# A minibinder against bacterial adenylate kinase

A lysine set in a glycine-rich, phosphate-binding loop marked this site on bacterial adenylate kinase. The binder was a helical protein of 68 residues. All structures and effects on binding came from computer prediction, and none were measured.

Target sequence: MRLVLLGPPGSGKGTQAAQMKEALQIPHISTGDLLRGEVVAGTPLGLRAKQVMAQGDLVSDVILIEMLASRLSQADVAKGFILDGYPRNLSQADALDELLAKLGHPLDAVVQLEVPTDVLVERIAGRAQAEGREDDNPDAVRKRLQVYNDSTAPVIGFYEQRGILLRVNGVGRLDEVSRRIATALGR

Starting binder: ESYWEFVGESLRRVARRKGLAAAREFLELFRDLFAPEIYDSEENEEDRRGINELFAIYREAVRRAAAQ

The predicted pose of the binder on its target:
Amino acid sequence: MRLVLLGPPGSGKGTQAAQMKEALQIPHISTGDLLRGEVVAGTPLGLRAKQVMAQGDLVSDVILIEMLASRLSQADVAKGFILDGYPRNLSQADALDELLAKLGHPLDAVVQLEVPTDVLVERIAGRAQAEGREDDNPDAVRKRLQVYNDSTAPVIGFYEQRGILLRVNGVGRLDEVSRRIATALGR
Amino acid sequence: ESYWEFVGESLRRVARRKGLAAAREFLELFRDLFAPEIYDSEENEEDRRGINELFAIYREAVRRAAAQ
């Protein structure tokens, strides 16, 4: 089973990805972990990313999709994967669709965690305040969520048009949300 | 040099060479790549500390620019 997990900051997306990994016995692939892993191991892609960052540049979508291509070609993903943190915009969704088509491994589903904005603001701003990040006040958090929603809306539409989007209520205990995801996947 | 020390130095470099808008964009990239795992779990404590350090670096850069 080949899955993308979508959800705004504070939705518990990563925690649910870990639960799905265990339940489905397939790798959880996080783009953050991929970037760190390539850099720490000193792979050719990791060295490119490191050089780009050392020059004061941003790691590009080209480097990220190449890291994904390398990861998705490995034997341990032959039965599927859960992808987290990618895509984050329509350009990335197109790139992933092209990559998976080339590999002959289209997505089975995209799981969208839905959490009300006020709940997300409370989680993010409360956590940031407890950790001394005063830059993440409630107003700043709402603006960040609006930017996320604006960039993600086309991604949601992209997967809706393909008939693979599953909307899941992300409010509740870990096990409650995990059961909703499993039910949506027909498990 | 640890991964997060390297990323932190990279953020300082972006701020110096390309300014605060570019530094914010760099910070936001890493926040987005790691944010759900970092905010939801203690098992990602190193990454949480790393992102918190990036925020501290950014705040320092803003403070220095304002003091001019």

Each candidate was made from the best design so far, called the parent, and compared with it.

## The first helix and its neighbors

The first candidate changed Y to H at position 3 and S to T at position 10. Binder Y3 had rested on target R36, V39 and V40, while S10 had touched target M53 and hydrogen-bonded to its backbone. Predicted binding was sharply reduced. No reliable pose emerged, so neither mutation could be singled out.

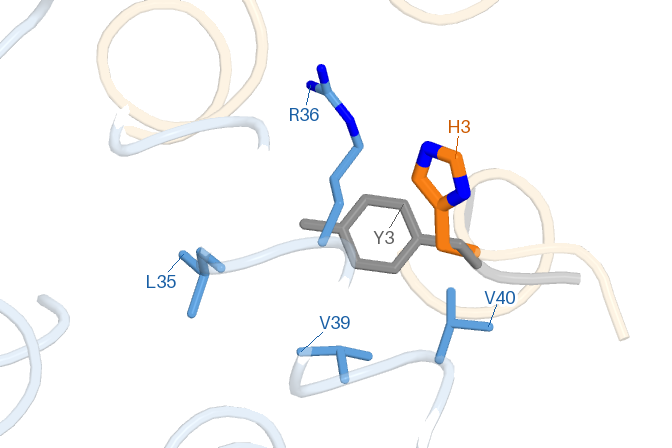
Y to H at position 3 beside target L35, R36, V39 and V40, with the old side chain gray, the new one orange and target residues blue. Throughout, dashed lines are the polar contacts of just the one model drawn; the text counts only contacts that most of the models share.

Next came F to K at position 26 and D to E at position 47. Binder F26 had lain against target M53 and L58, and D47 had formed a salt bridge with target R36, close to target D33. The pair greatly underperformed in silico. E47 kept the bridge, but K26 reached only L58, and other packing was lost. A charge probably suited this nonpolar patch poorly.

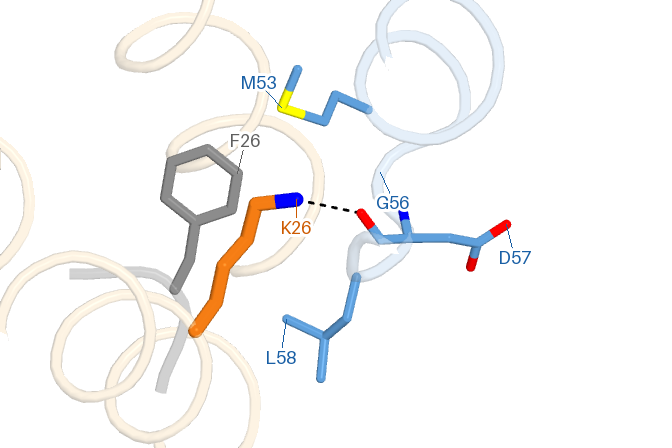
F to K at position 26, with target M53, G56, D57 and L58.

S to T at position 10, the M53 hydrogen-bonding site, was then paired with R to I at position 48, which had grazed target E131. This was predicted to be harmful. I48 remained peripheral, and T10 touched M53 without the hydrogen bond, perhaps because its extra methyl group displaced the hydroxyl.

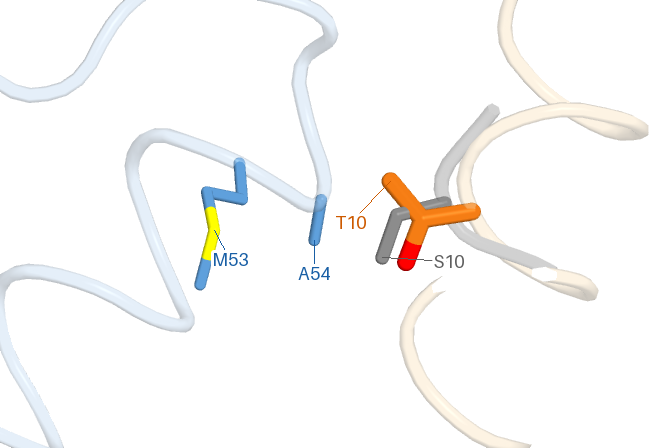
S to T at position 10, with target M53 and A54.

## The phosphate-binding loop and central contacts

P to D at position 36 and N to D at position 44 replaced residues with no stable target contact. The candidate outperformed the parent in silico, and both mutations were carried forward. Binder D36 formed a salt bridge with target K13 and touched G14, despite nearby target D84, while D44 only brushed target R36. Binder Y39 also settled against target P9 and I124. A carboxylate plausibly suited a loop that accommodates phosphate, although neither mutation was tested alone.

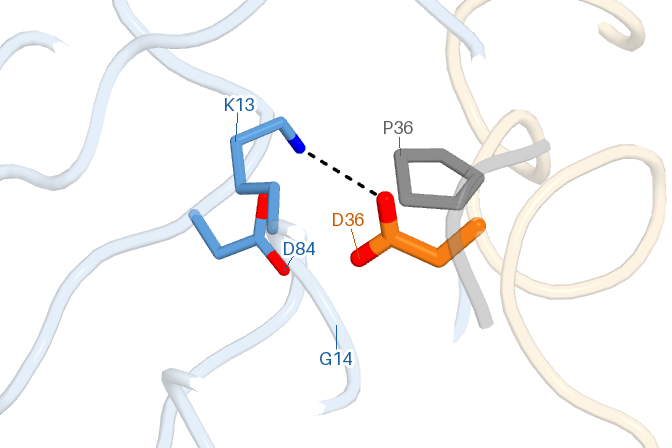
P to D at position 36, with target K13, G14 and D84.

The following candidate combined S to A at position 10, beside target M53, with L to I at position 33, which had packed against target T31. Predicted binding fell. I33 added contacts with target L35, L64 and the G32 backbone, but A10 had no hydroxyl to offer M53. That loss may have outweighed the extra packing.

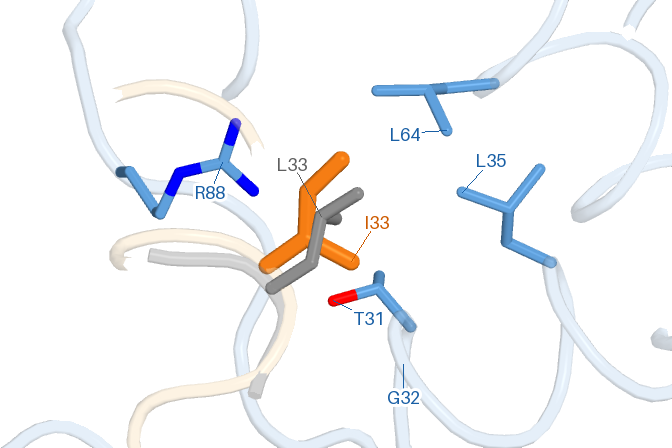
L to I at position 33, with target T31, G32, L35, L64 and R88.

L to I at position 29 came with D to P at position 32. Both old residues had skimmed target R88, and L29 also V59. The result underperformed in silico. The binder shifted, bringing I29 against target T31, G32, L35 and V59, and P32 against S30, while binder F30 lost target M53. Proline may have distorted the helix.

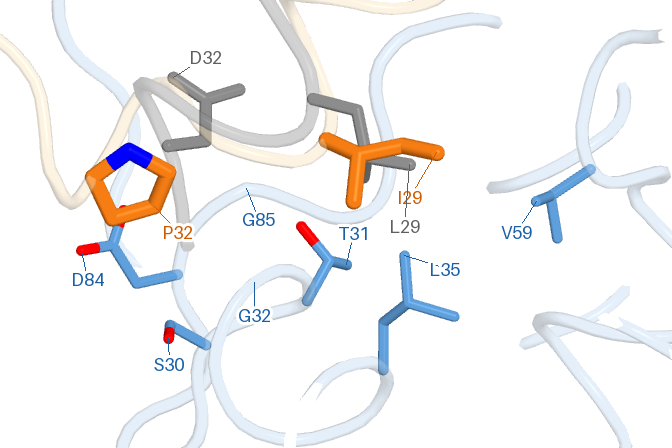
L to I at position 29 and D to P at position 32, with the old binder overlaid on the new pose near target S30, T31, G32, L35 and V59.

## The aromatic face

F to L at position 26 altered only the ring that had touched target M53 and L58. It was predicted to be harmful. Leucine kept L58 but lost M53, suggesting that nonpolar character could not make up for the ring's size and shape.

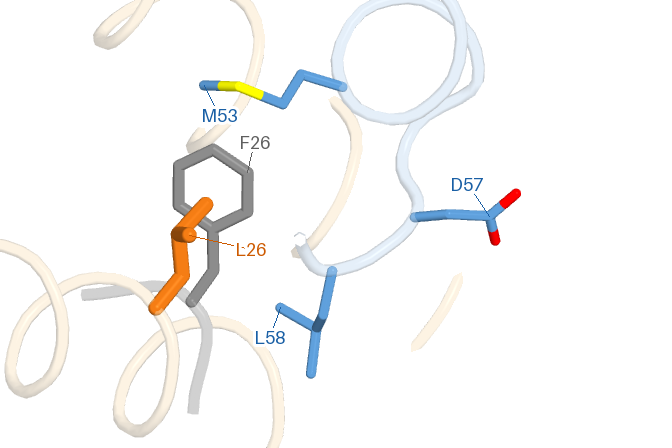
F to L at position 26, with target M53, D57 and L58.

F to Y at position 30 added a hydroxyl to the ring lying on target L35 and M53. Predicted binding was reduced. Y30 retained both partners, but binder F26 lost M53. The hydroxyl may have been awkward to bury in such greasy surroundings.

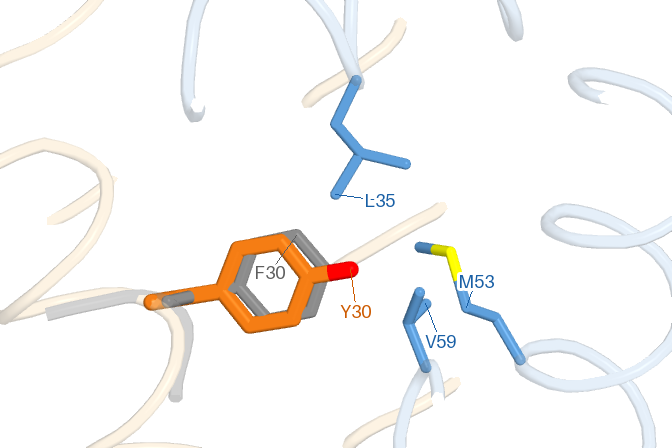
F to Y at position 30, with target L35, M53 and V59.

K to L at position 18 and F to W at position 34 were tried together. Binder K18 had paired with target D57, and F34 had covered target G32. This candidate underperformed in silico. W34 extended to target D33 and R36, whereas L18 hardly reached G56 or D57. The missing salt bridge was one possible cause.

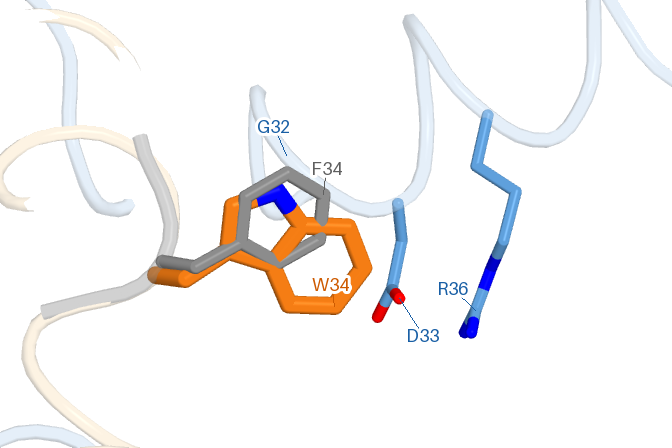
F to W at position 34, with target G32, D33 and R36.

Another candidate made three mutations: S to E at position 10, R to V at position 13 and K to Y at position 18. The old residues had bonded to the target's M53 backbone, A54 backbone and D57 side chain, respectively. Predicted binding dropped steeply. E10 touched A54, V13 scarcely did, and Y18 lay on target Q55 and G56, hydrogen-bonding to the Q55 backbone. This apparently could not replace the original polar contacts.

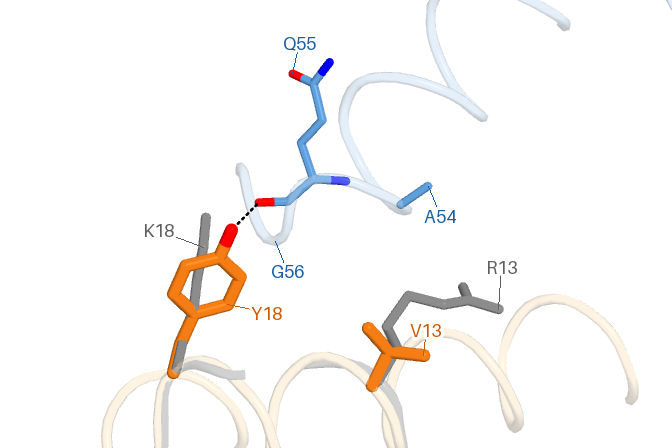
K to Y at position 18 and R to V at position 13, with the old binder overlaid on the new pose near target A54, Q55 and G56.

F to W at position 6 was joined by I to E at position 38. Binder F6 had packed against target K50, M53 and A54, and I38 had grazed target R127 and R133. The combination was predicted to be harmful. In a shifted pose, W6 traded A54 for V39, and E38 bonded to target T15 and R123. Binder D36 lost K13 and G14, which probably offset those gains.

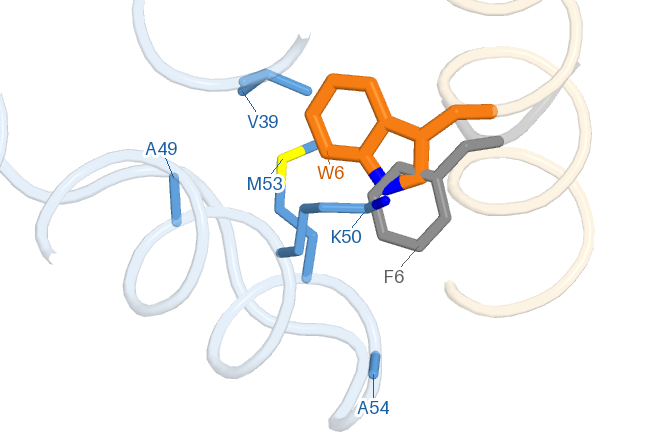
F to W at position 6, with target V39, A49, K50, M53 and A54.

## Around target R36

D to W at position 47 replaced the aspartate that had bridged to target R36 near D33. Predicted binding declined. W47 lay against target G32 and R36 and hydrogen-bonded to D33, but binder Y3 lost target V40 and K18 lost D57. The large ring may have unsettled the first helix.

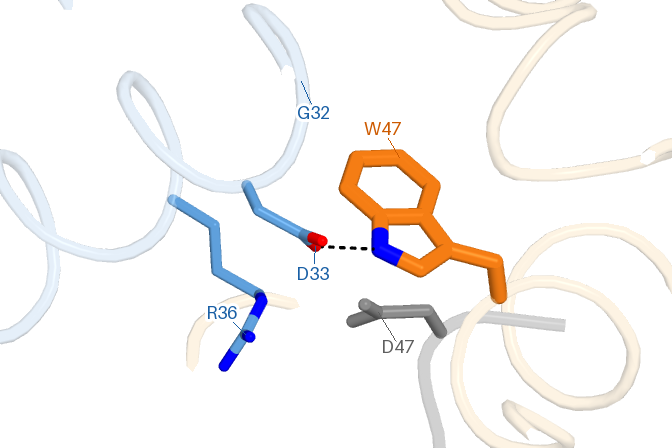
D to W at position 47, with target G32, D33 and R36.

D to Y at position 47 exchanged the same R36 partner for a smaller ring. It underperformed the parent in silico. Y47 hydrogen-bonded to target D33 and touched R36, which gained a salt bridge from binder E46. These contacts did not explain the decline, though bulk was again a possibility.

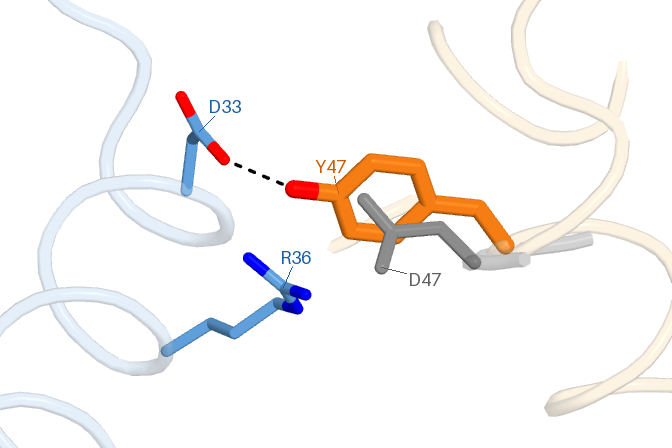
D to Y at position 47, with target D33 and R36.

Y to L at position 3 changed the residue spanning target R36, V39 and V40. The mutation was predicted to be harmful. L3 no longer reached V40, so the longer aromatic side chain likely covered this surface better.

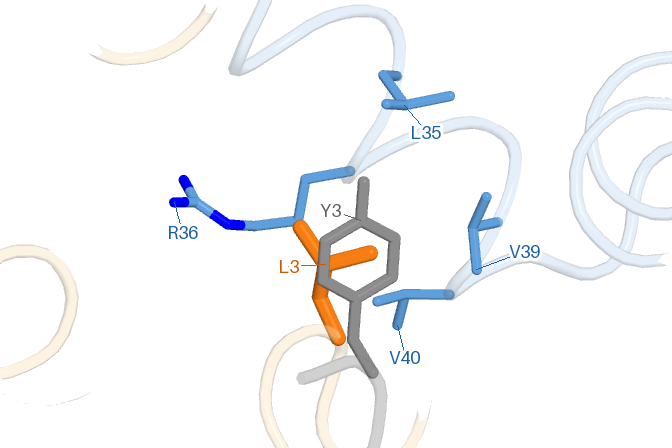
Y to L at position 3, with target L35, R36, V39 and V40.

## The turn after target M53

F to I at position 6 accompanied R to Y at position 13. Binder F6 had covered target K50, M53 and A54, and R13 had hydrogen-bonded to the A54 backbone. Predicted binding was reduced. I6 kept only K50, and Y13 moved onto target Q55 and G56 without that bond. Either loss could have been responsible.

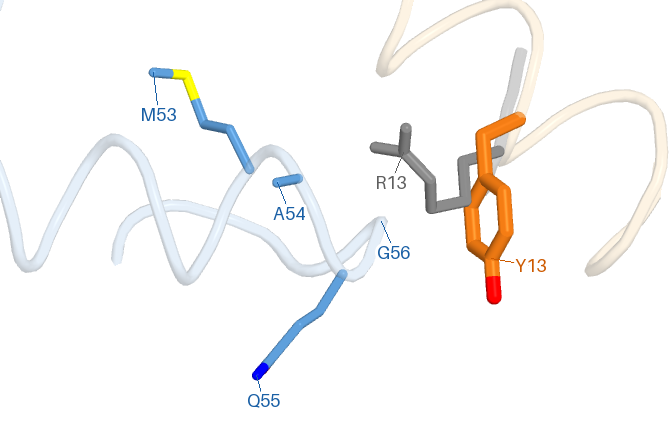
R to Y at position 13, with target M53, A54, Q55 and G56.

V to A at position 14 shortened a side chain that had rested on target G56. It outperformed the parent in silico and was kept. A14 still touched G56, binder K18 joined it there, and F26 reached target D57. The smaller residue probably let the binder nestle closer to this turn.

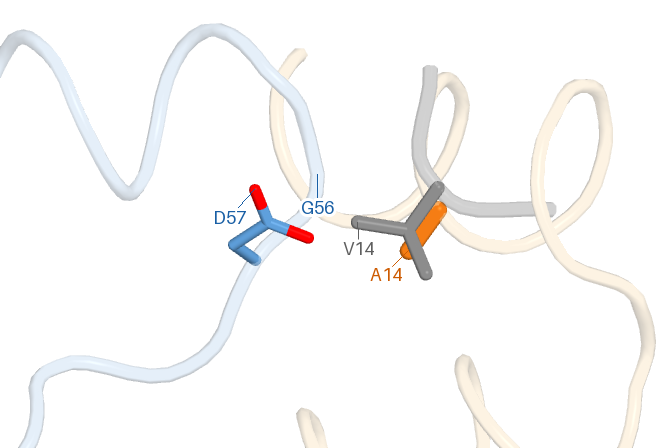
V to A at position 14, with target G56 and D57.

## The second helix and its surroundings

D to M at position 32 was combined with D to R at position 36. Binder D32 had touched target R88, and D36 had engaged target K13 and G14. The candidate underperformed in silico. M32 just brushed target Y148. The new arginine paired with target D33 but sat near the target's own R36, and binder Y39 lost P9 and I124. The charge reversal beside K13 was a likely contributor.

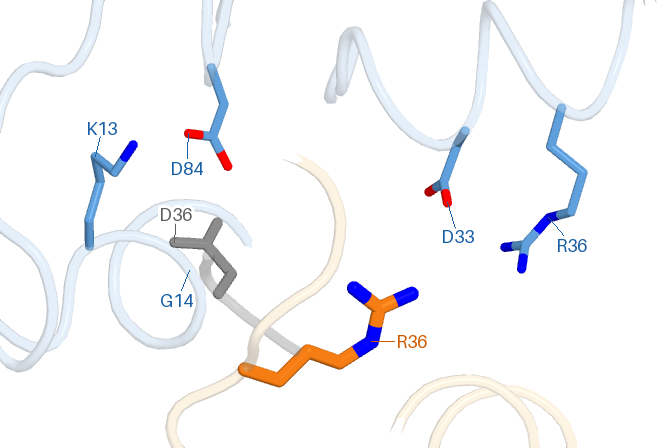
D to R at position 36, with target K13, G14, D33, R36 and D84.

E to D at position 28, L to Y at position 29 and D to T at position 47 came together. Binder E28 had grazed target R144, L29 had touched target L58, and D47 had bridged to target R36 near D33. Predicted binding improved, and all three were retained. D28 made no stable contact, while Y29 packed against L58 and V59 and hydrogen-bonded to the V59 backbone. T47 hydrogen-bonded to R36, and binder D44 took over the salt bridge. Both the new backbone bond and relief of repulsion from D33 may have helped, but their effects were not separated.

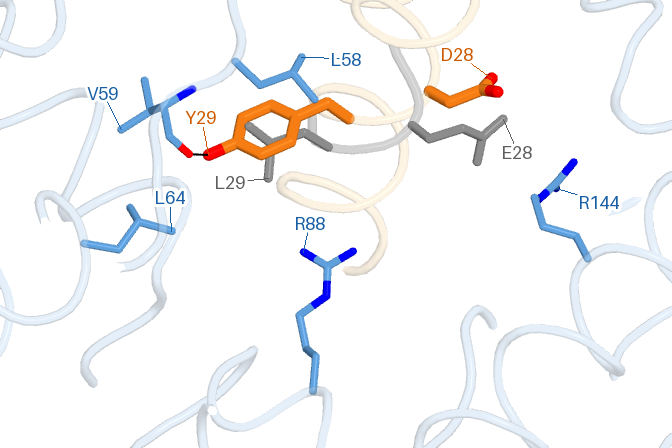
L to Y at position 29 and E to D at position 28, with target L58, V59, L64, R88 and R144.

## The resulting complex

The best design carried A14, D28, Y29, D36, D44 and T47. It far outperformed the starting binder in silico, with a confidently predicted interface.

Final binder: ESYWEFVGESLRRAARRKGLAAAREFLDYFRDLFADEIYDSEEDEETRRGINELFAIYREAVRRAAAQ

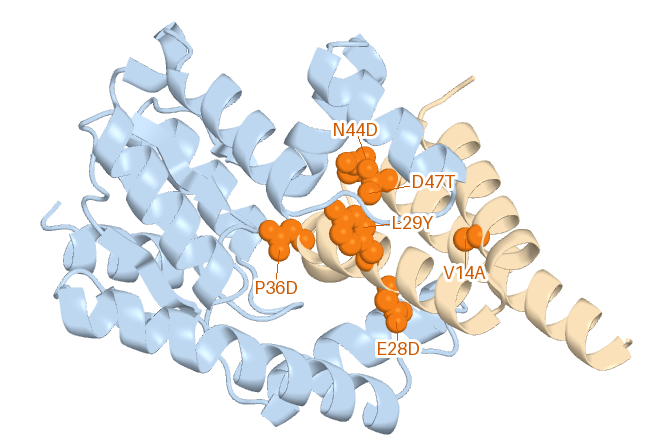
The whole final complex, with the target pale blue, the binder pale orange and side chains that differ from the start as orange spheres.

## What the predictions favor

The predictions favored aromatic side chains against the target's nonpolar patches: binder Y3 on V39 and V40, F6 on K50, M53 and A54, F26 on L58, and F30 on L35 and M53. Leucine at 3 or 26 and tyrosine at 30 each reduced predicted binding alone. Beside target G56, position 14 was better served by alanine than valine.

The favored polar contacts rested on evidence from combined mutations. Binder S10 and R13 bonded to the target backbone at M53 and A54, K18 paired with D57, and Y29 offered both packing and a hydrogen bond at V59. Acidic residues at binder 36 and 44 met target K13 and R36, with a small, neutral, polar residue at 47.

The models argued against large rings at binder 47 and, less directly, against positive charge at 26 or 36, proline at 32 and replacing S10. New contacts often failed to improve predicted binding when established ones were lost.